Target, a leucine-rich repeat-containing domain protein from Strongyloidea: MSVSVEGVEERIEGENCADKEENVIEVDRDAISLDLTRTRLMRIEGFEFLHKIESLCLRWNLLKKIEGLDTLTTLTYLDLYDNQIEKIENLSTLVNLETLDLSFNRIIKIENLEKLTNLKTLYLVHNKISKIEGLEKVRFRRIAHVTLDIVRDDHYSCIYSTSESDPVG

Starting minibinder, 71 residues: MKEIEIGNAAIEENEELKEFLNSLSPEKREKVIENIDAIKKLLEDSDDDGDVIYVDIQDGGEILARLIIEK

Predicted complex (target, then binder):
Amino acid sequence: MSVSVEGVEERIEGENCADKEENVIEVDRDAISLDLTRTRLMRIEGFEFLHKIESLCLRWNLLKKIEGLDTLTTLTYLDLYDNQIEKIENLSTLVNLETLDLSFNRIIKIENLEKLTNLKTLYLVHNKISKIEGLEKVRFRRIAHVTLDIVRDDHYSCIYSTSESDPVG
Amino acid sequence: MKEIEIGNAAIEENEELKEFLNSLSPEKREKVIENIDAIKKLLEDSDDDGDVIYVDIQDGGEILARLIIEK
């Protein structure tokens, strides 16, 4: 079983080791834990064969949408730290999830978490959340950590919005 | 970073929280208070667990304080 990693598209077969090889990652279908940190993933696809997976780390990638995870019902730990996700969605089947890290994304609204009744730890640090809501049916047993953005709209400027992002030097 | 513990006591009984809130413009202060109240309501509905909610208050990309809210 293999998982495609987007952003590197060339395959060079039978040649010297080069940076242009296809980003195909061999993954054991019986894996309990999979760490794909910094693998330049742009989409979550091809994971449906992981029927025993408990821990999935996809941090430091280029993901814009939560998708392709609905079959991974055995997950207890999902790490989506530092991606480009804008909406919490498509997690409702992950009923065994205990830890969810969505820090350093582009999330504006806390929503669609009501089915995660086993969730004990939720990280939403460094997003664009301005209202704490949508947690009424989630029973945290340990920790929720959220960044609340209190920026007021009466002094916003269309000239630039870099004050809302961390500049990278 | 300033960490402010928030329990059941009224806001005026928490000197550290009062000082922080008074450092904010009226509009931002109200927003923080509304969200503190929303979180306290969430925790009222929980069991007698040791639930803790950490809230980092961000203004213009700067983290001003971390609120530690527990039942």
């Amino acid at each position: 079983m293999s998982v495609s990693v987007e952003g590197v598209e060339e395959r060079i077969e039978g040649e010297n080791c080069a940076d242009k090889e296809e980003n195909v990652i061999e993954v054991d279908r019986d894996a309990i834990s999979l760490d794909l940190t910094r693998t330049r993933l742009m989409r979550i696809e091809g994971f449906e064969f992981l029927h025993k997976i408990e821990s999935l780390c996809l941090r430091w990638n280029l993901l814009k949408k939560i998708e392709g995870l609905d079959t991974l019902t055995t997950l207890t730990y999902l790490d989506l730290y530092d991606n480009q996700i804008e909406k919490i969605e498509n997690l409702s089947t992950l009923v065994n999830l205990e830890t969810l890290d969505l820090s350093f994304n582009r999330i504006i609204k806390i929503e669609n978490l009501e089915k995660l009744t086993n969730l004990k730890t939720l990280y939403l640090v460094h997003n664009k959340i301005s209202k704490i809501e949508g947690l009424e049916k989630v029973r945290f047993r340990r920790i929720a950590h959220v960044t609340l953005d209190i920026v007021r709209d009466d002094h916003y400027s269309c000239i630039y919005s870099t004050s809302e992002s961390d500049p990278v030097g | 970073m300033k960490e402010i513990e928030i329990g059941n006591a009224a806001i005026e009984e928490n000197e550290e929280l009062k000082e922080f809130l008074n450092s904010l413009s009226p509009e931002k202060r109200e927003k923080v208070i509304e969200n503190i109240d929303a979180i306290k309501k969430l925790l009222e509905d929980s069991d007698d667990d040791g639930d803790v909610i950490y809230v980092d208050i961000q203004d213009g990309g700067e983290i001003l304080a971390r609120l530690i809210i527990e039942k």

The site centers on the target's strand I143–D149, along with I150 just beyond it and neighboring loops that carry I132, L135 and R139–R142. The binder's second strand pairs with the target strand through backbone hydrogen bonds, while its second helix lies against I132, L135, L148 and I150. Every structure and effect described here comes from computational prediction, not measurement.

Each round makes one or more swaps in the binder and compares the result with the reference, the best design so far.

What does N35R do to the starting design? It ranks far lower. N35, on the second helix, hydrogen-bonds to the backbone of target I132 and rests against I132 and L148. With arginine, the complex cannot be modelled reliably, so the new contacts are unknown. A long, charged side chain probably fits poorly where a short amide meets backbone and hydrophobic groups.

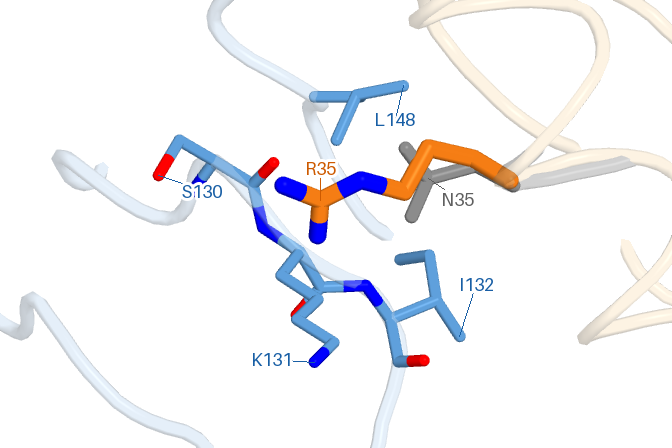
N35R, laid onto the earlier pose near target S130, K131, I132 and L148, with the old side chain gray, the new one orange and target residues blue. Throughout, dashed lines are the polar contacts of just the one model drawn; the text follows the consensus of the predictions, so the two can differ.

How does V52F+V55W fare? It is computed to be strongly unfavorable. Both valines lie on the pairing strand, where V52 bonds backbone to backbone with target A144 and V55 touches L148. The variant has no dependable binding arrangement. The large rings may crowd the interface or the binder's own core, but neither can be blamed alone.

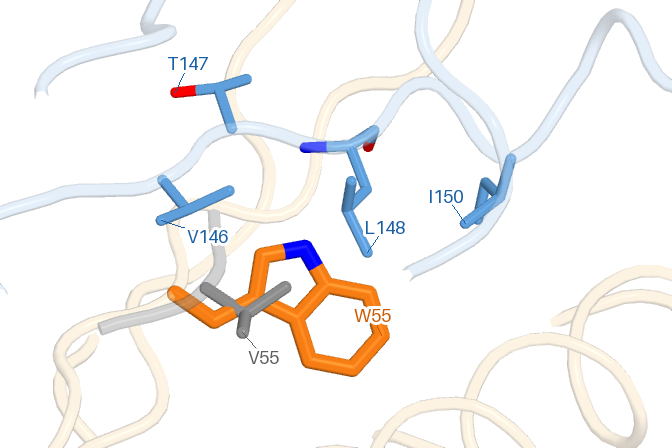
V55W with target V146, T147, L148 and I150.

What comes of K31I? The ranking is about the same, and the reference stays. On the helix, lysine lies against target S130 and I150, while isoleucine keeps only I150. Binder N35 and Q58 gain hydrogen bonds to the S130 backbone and H126, respectively, but V32 leaves I150 and R66 loses its bond to H145. These changes may offset each other.

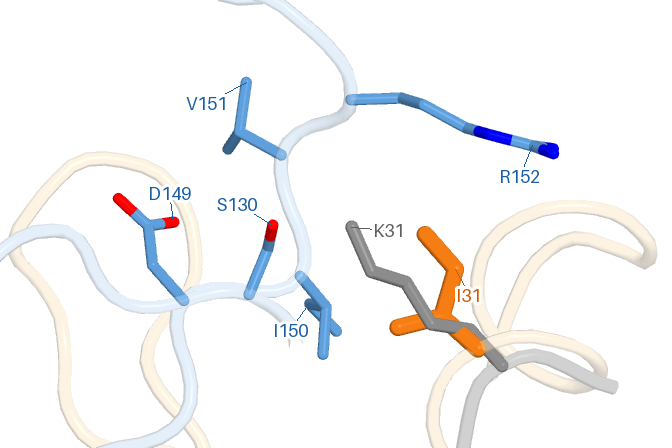
K31I beside target S130 and D149–R152.

Where does N35I+Y54T land? Far lower than the reference. Isoleucine at 35 still touches target L148, but it cannot make the side-chain hydrogen bond to I132. Threonine at 54 preserves the strand pairing and the H145 contact while giving up I143. Since N35R also does badly, the missing asparagine is a plausible cause, though the swaps are not separated here.

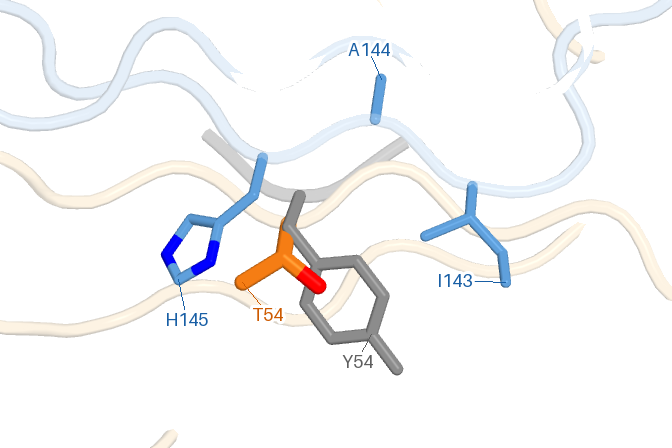
Y54T opposite target I143, A144 and H145.

Does G50E+L64F change anything? The ranking hardly moves. Loop position 50 only grazes target R141 and R142, whether it is glycine or glutamate, so the added charge finds no salt bridge. On the third strand, F64 makes fuller contact with I150 than leucine does, but binder V32 loses that same partner. Neither swap is kept.

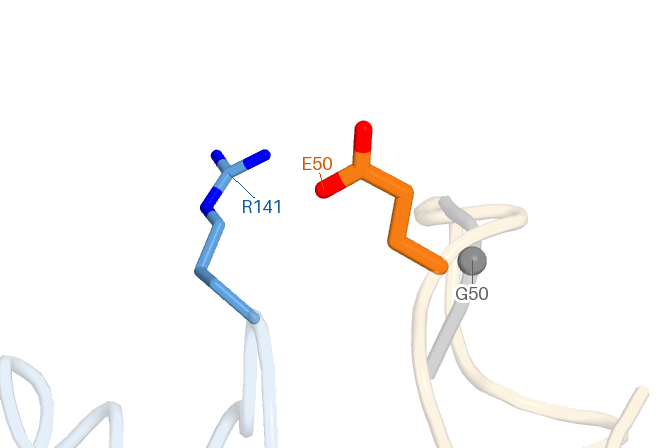
G50E near target R141.

What about Y54R+I63T? It is computed to be roughly neutral and is not carried forward. Arginine keeps the backbone bonds to target A144 and V146 and still lies against H145, though not I143. On the third strand, threonine drops the contact that I63 makes with H126. The I143 and H126 contacts therefore look dispensable, which adds to the suspicion on N35I in the earlier round.

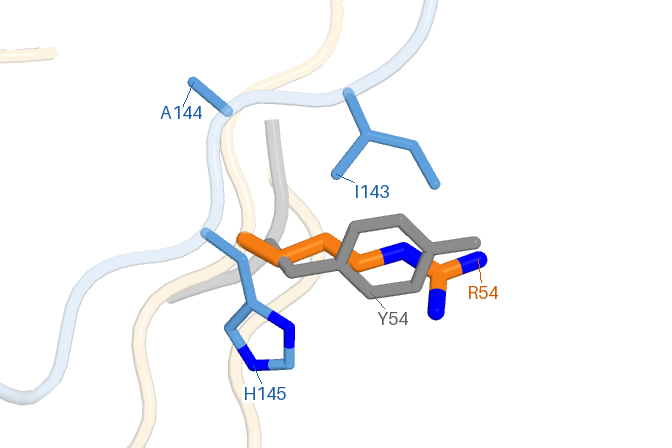
Y54R across from target I143, A144 and H145.

How does E30Q+D47E+Y54I compare? It ranks higher and becomes the reference. Helix position 30 has no lasting target contact in either form, and E47 keeps the loop's salt bridge to target R139. I54 retains tyrosine's backbone bonds and its contacts with I143 and H145. Elsewhere, binder I53 loosens from A144 and R66 from H145. The contacts do not explain the gain. Isoleucine's preference for strands may help, but no swap is isolated.

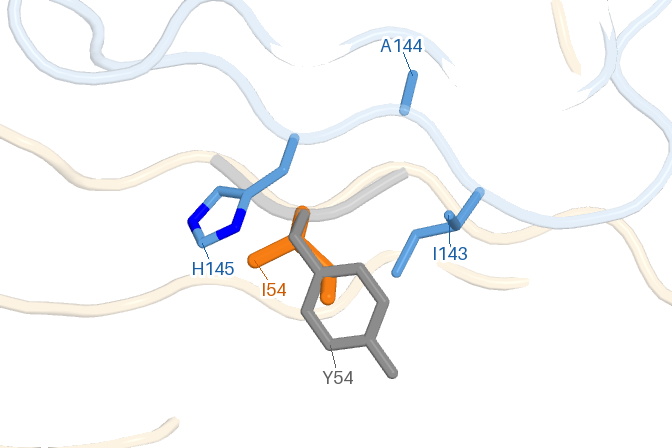
Y54I alongside target I143, A144 and H145.

What happens with K31A+V55R? The predicted effect is strongly unfavorable. In this reference, K31 touches target S130 and I150 and hydrogen-bonds to the R152 backbone, and alanine loses all of that. R55 makes a backbone bond to V146 but gives up valine's contact with L148, and neighboring I54 comes away from I143 and H145. A charge on this hydrophobic face is probably costly, although the shortened residue 31 may share the blame.

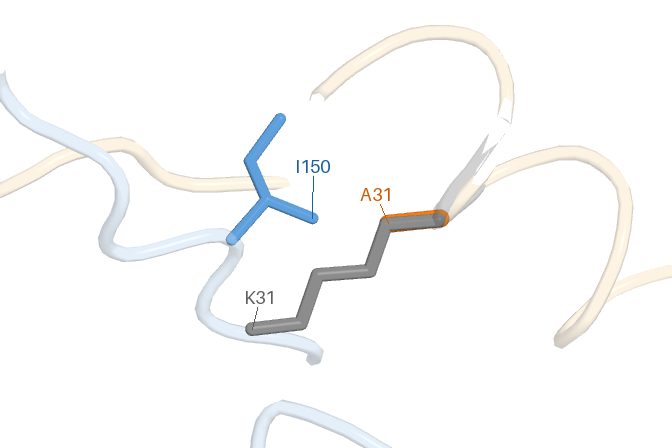
K31A near target I150, with the old binder laid onto the new pose.

What is the effect of I53F? It is computed to be favorable, and phenylalanine joins the reference. Isoleucine on the pairing strand only brushes target A144, whereas the ring reaches I132, L135, A144 and V146. Binder V52 also gains a backbone bond to R142, and D51 settles against R141. This lone swap earns the credit, most likely by filling a hydrophobic hollow between the target's strand and loop.

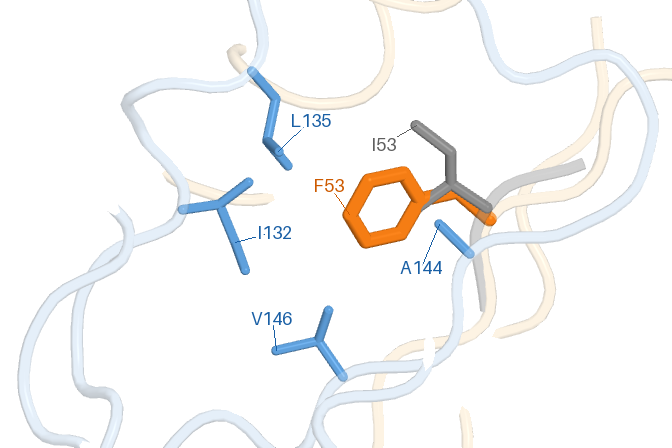
I53F among target I132, L135, A144 and V146.

How does K28V+V52E turn out? The pair ranks lower. V28 still touches target I150 from the helix, and E52 keeps the backbone bonds to R142 and A144 without adding a salt bridge. Around them, binder K31 shifts from S130 and I150 to L148, and V32 loses I150 as E27 gains it. That rearrangement, or glutamate's weaker preference for strands, could account for the drop.

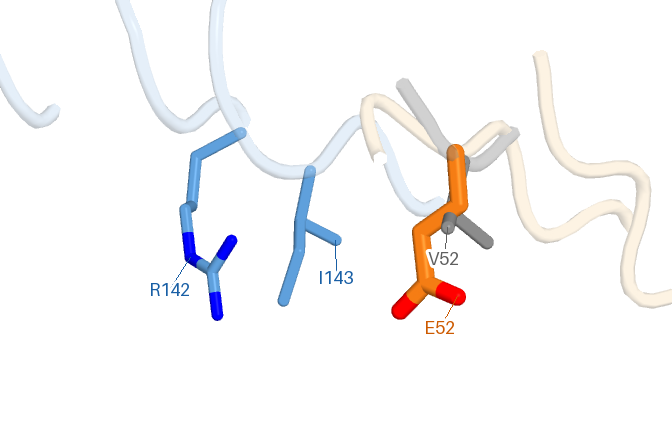
V52E next to target R142 and I143.

What does E47H+G50Y bring? An unfavorable change in the prediction. E47 has no persistent target contact in the current reference, and histidine makes none either. Tyrosine at 50 only skims target R141 and R142, while binder D51 loses its contact with R141. The swaps may disturb the loop's shape or weaken its attraction to these arginines, but the contacts say little.

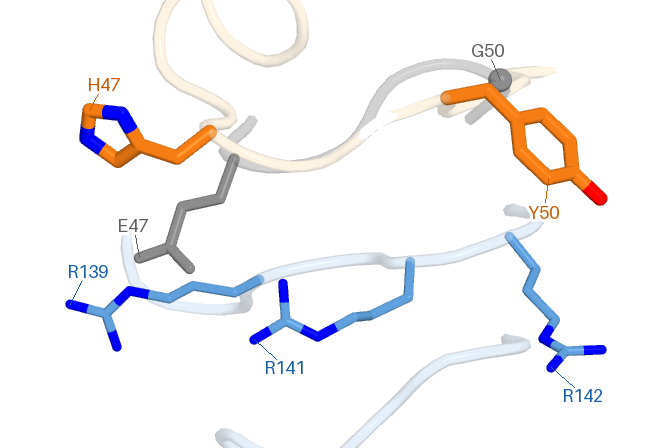
G50Y and E47H near target R139, R141 and R142.

Where does D48E+Q58D rank? Higher, so both swaps enter the reference. Loop residue D48 has a salt bridge to target R141, which glutamate trades for a glancing touch. On the strand, D58 keeps glutamine's contact with T147 and its backbone bonds to L148 and I150. Binder V32 also loses I150, so the improvement has no evident source in the contacts.

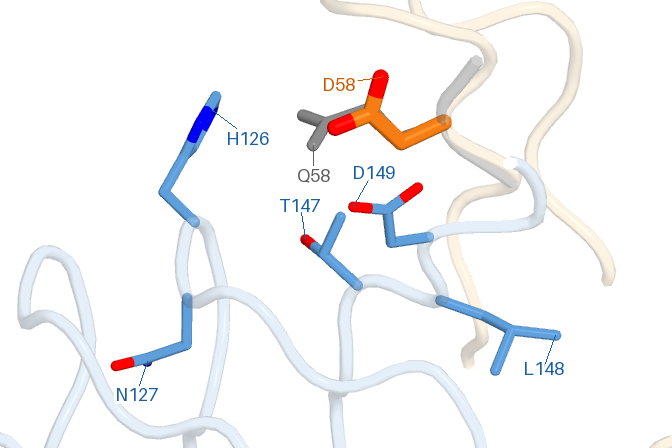
Q58D with target H126, N127 and T147–D149.

What follows from L42Y+D58H? The design ranks lower. On the helix, L42 rests against target L135 and E136, and tyrosine adds I132 and a hydrogen bond to the G134 backbone. H58 preserves aspartate's contacts, though adjacent D59 leaves I150. The ring at 42 may be too bulky despite its wider reach, or the change at 58 may be responsible.

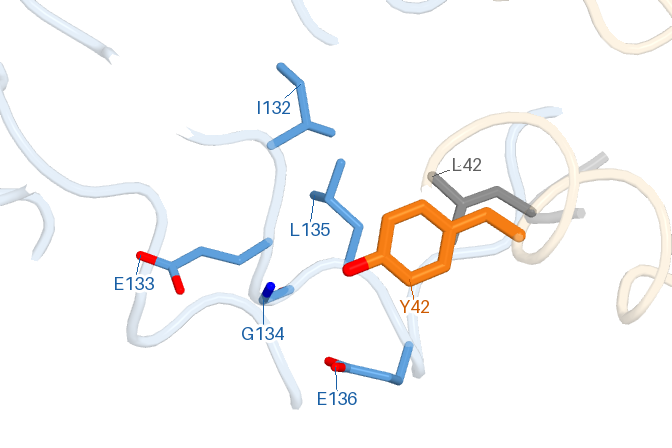
L42Y against the target stretch I132–E136.

And K31L+L42F? It is computed to be unfavorable. L31 keeps target I150 but loses lysine's S130 contact and its bond to the R152 backbone. F42 spreads onto I132 and E133 in addition to L135 and E136. Because isoleucine at 31 is tolerated earlier, and both variants with a ring at 42 fall back, the ring is the likelier cause, though neither swap is tested alone.

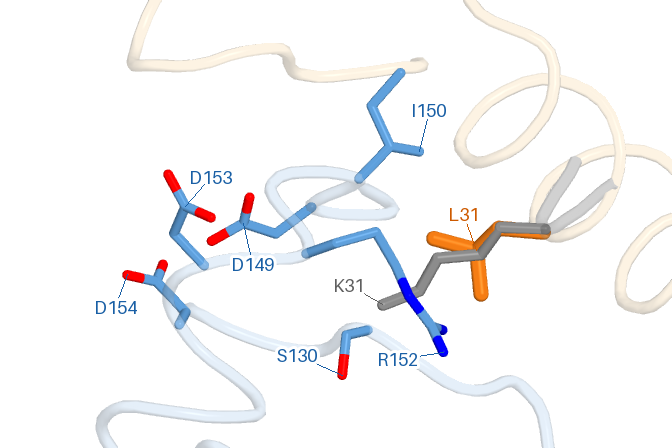
K31L near target S130, D149, I150 and R152–D154.

What does L42A do by itself? It ranks lower than the reference. Alanine scarcely reaches target L135 and loses E136, while binder F53 loses its contact with I132. Leucine thus seems both to cover the target loop and to help seat the phenylalanine. Taken with the aromatic variants, this suggests that a medium-sized hydrophobic side chain fits best.

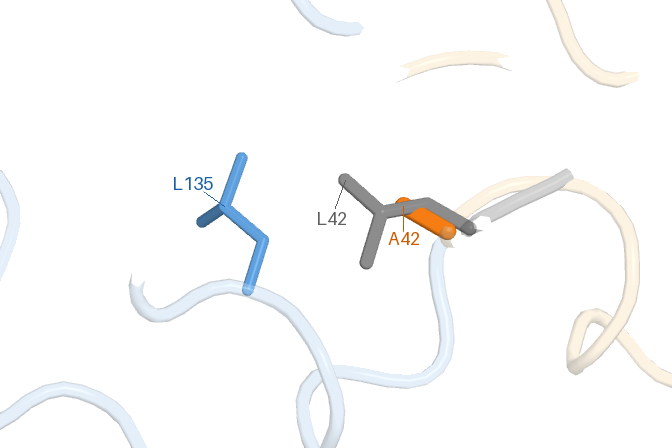
L42A beside target L135, with the old binder laid onto the new pose.

How does I39V+E48V come out? The pair is computed to be favorable and is kept. The smaller V39 still touches target I132 from the helix. V48 exchanges glutamate's faint contact with R141 for packing against F140, a suitable partner for a nonpolar side chain. Binder E47 now lies against R139 and bonds to its backbone, and D51 forms a salt bridge with R141. A better-seated loop may explain the gain, although V39 could contribute.

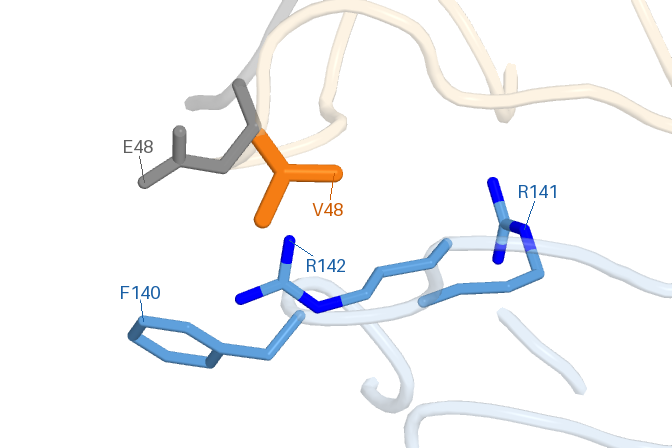
E48V with target F140, R141 and R142.

The best design overall carries E30Q+I39V+D47E+D48V+I53F+Y54I+Q58D. It ranks far higher than the start, and its interface is predicted with confidence.

Final sequence: MKEIEIGNAAIEENEELKEFLNSLSPEKRQKVIENIDAVKKLLEDSEVDGDVFIVDIDDGGEILARLIIEK

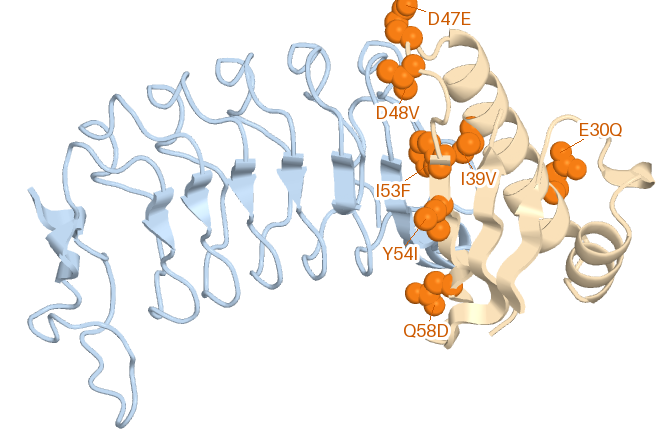
The whole final complex, with the target pale blue, the binder pale orange and the side chains that differ from the start as orange spheres.

What, then, does this target want from a binder? The predictions favor a strand, here binder residues 52–58, that pairs with the target backbone from R142 to I150 and covers its hydrophobic face. Phenylalanine at 53, set among target I132, L135, A144 and V146, is the clearest single gain. Valine at 55 and isoleucine at 57 cover L148. Position 54 appears more tolerant, with isoleucine in the best design and aspartate at 58.

On the helix, the predictions favor asparagine at 35 to bond with the I132 backbone, a branched hydrophobic residue at 39 and leucine at 42 against L135. Position 31 can be lysine or isoleucine, both long enough to reach I150. In the loop, the best design places a small hydrophobic residue at 48 against F140 and an acid at 51 beside R141.

The predictions argue against losing N35 or shrinking L42. Less certainly, since those swaps come in pairs, they argue against bulk or charge at 52 and 55 and against aromatic rings at 42. Extra contacts alone do not guarantee better predicted binding.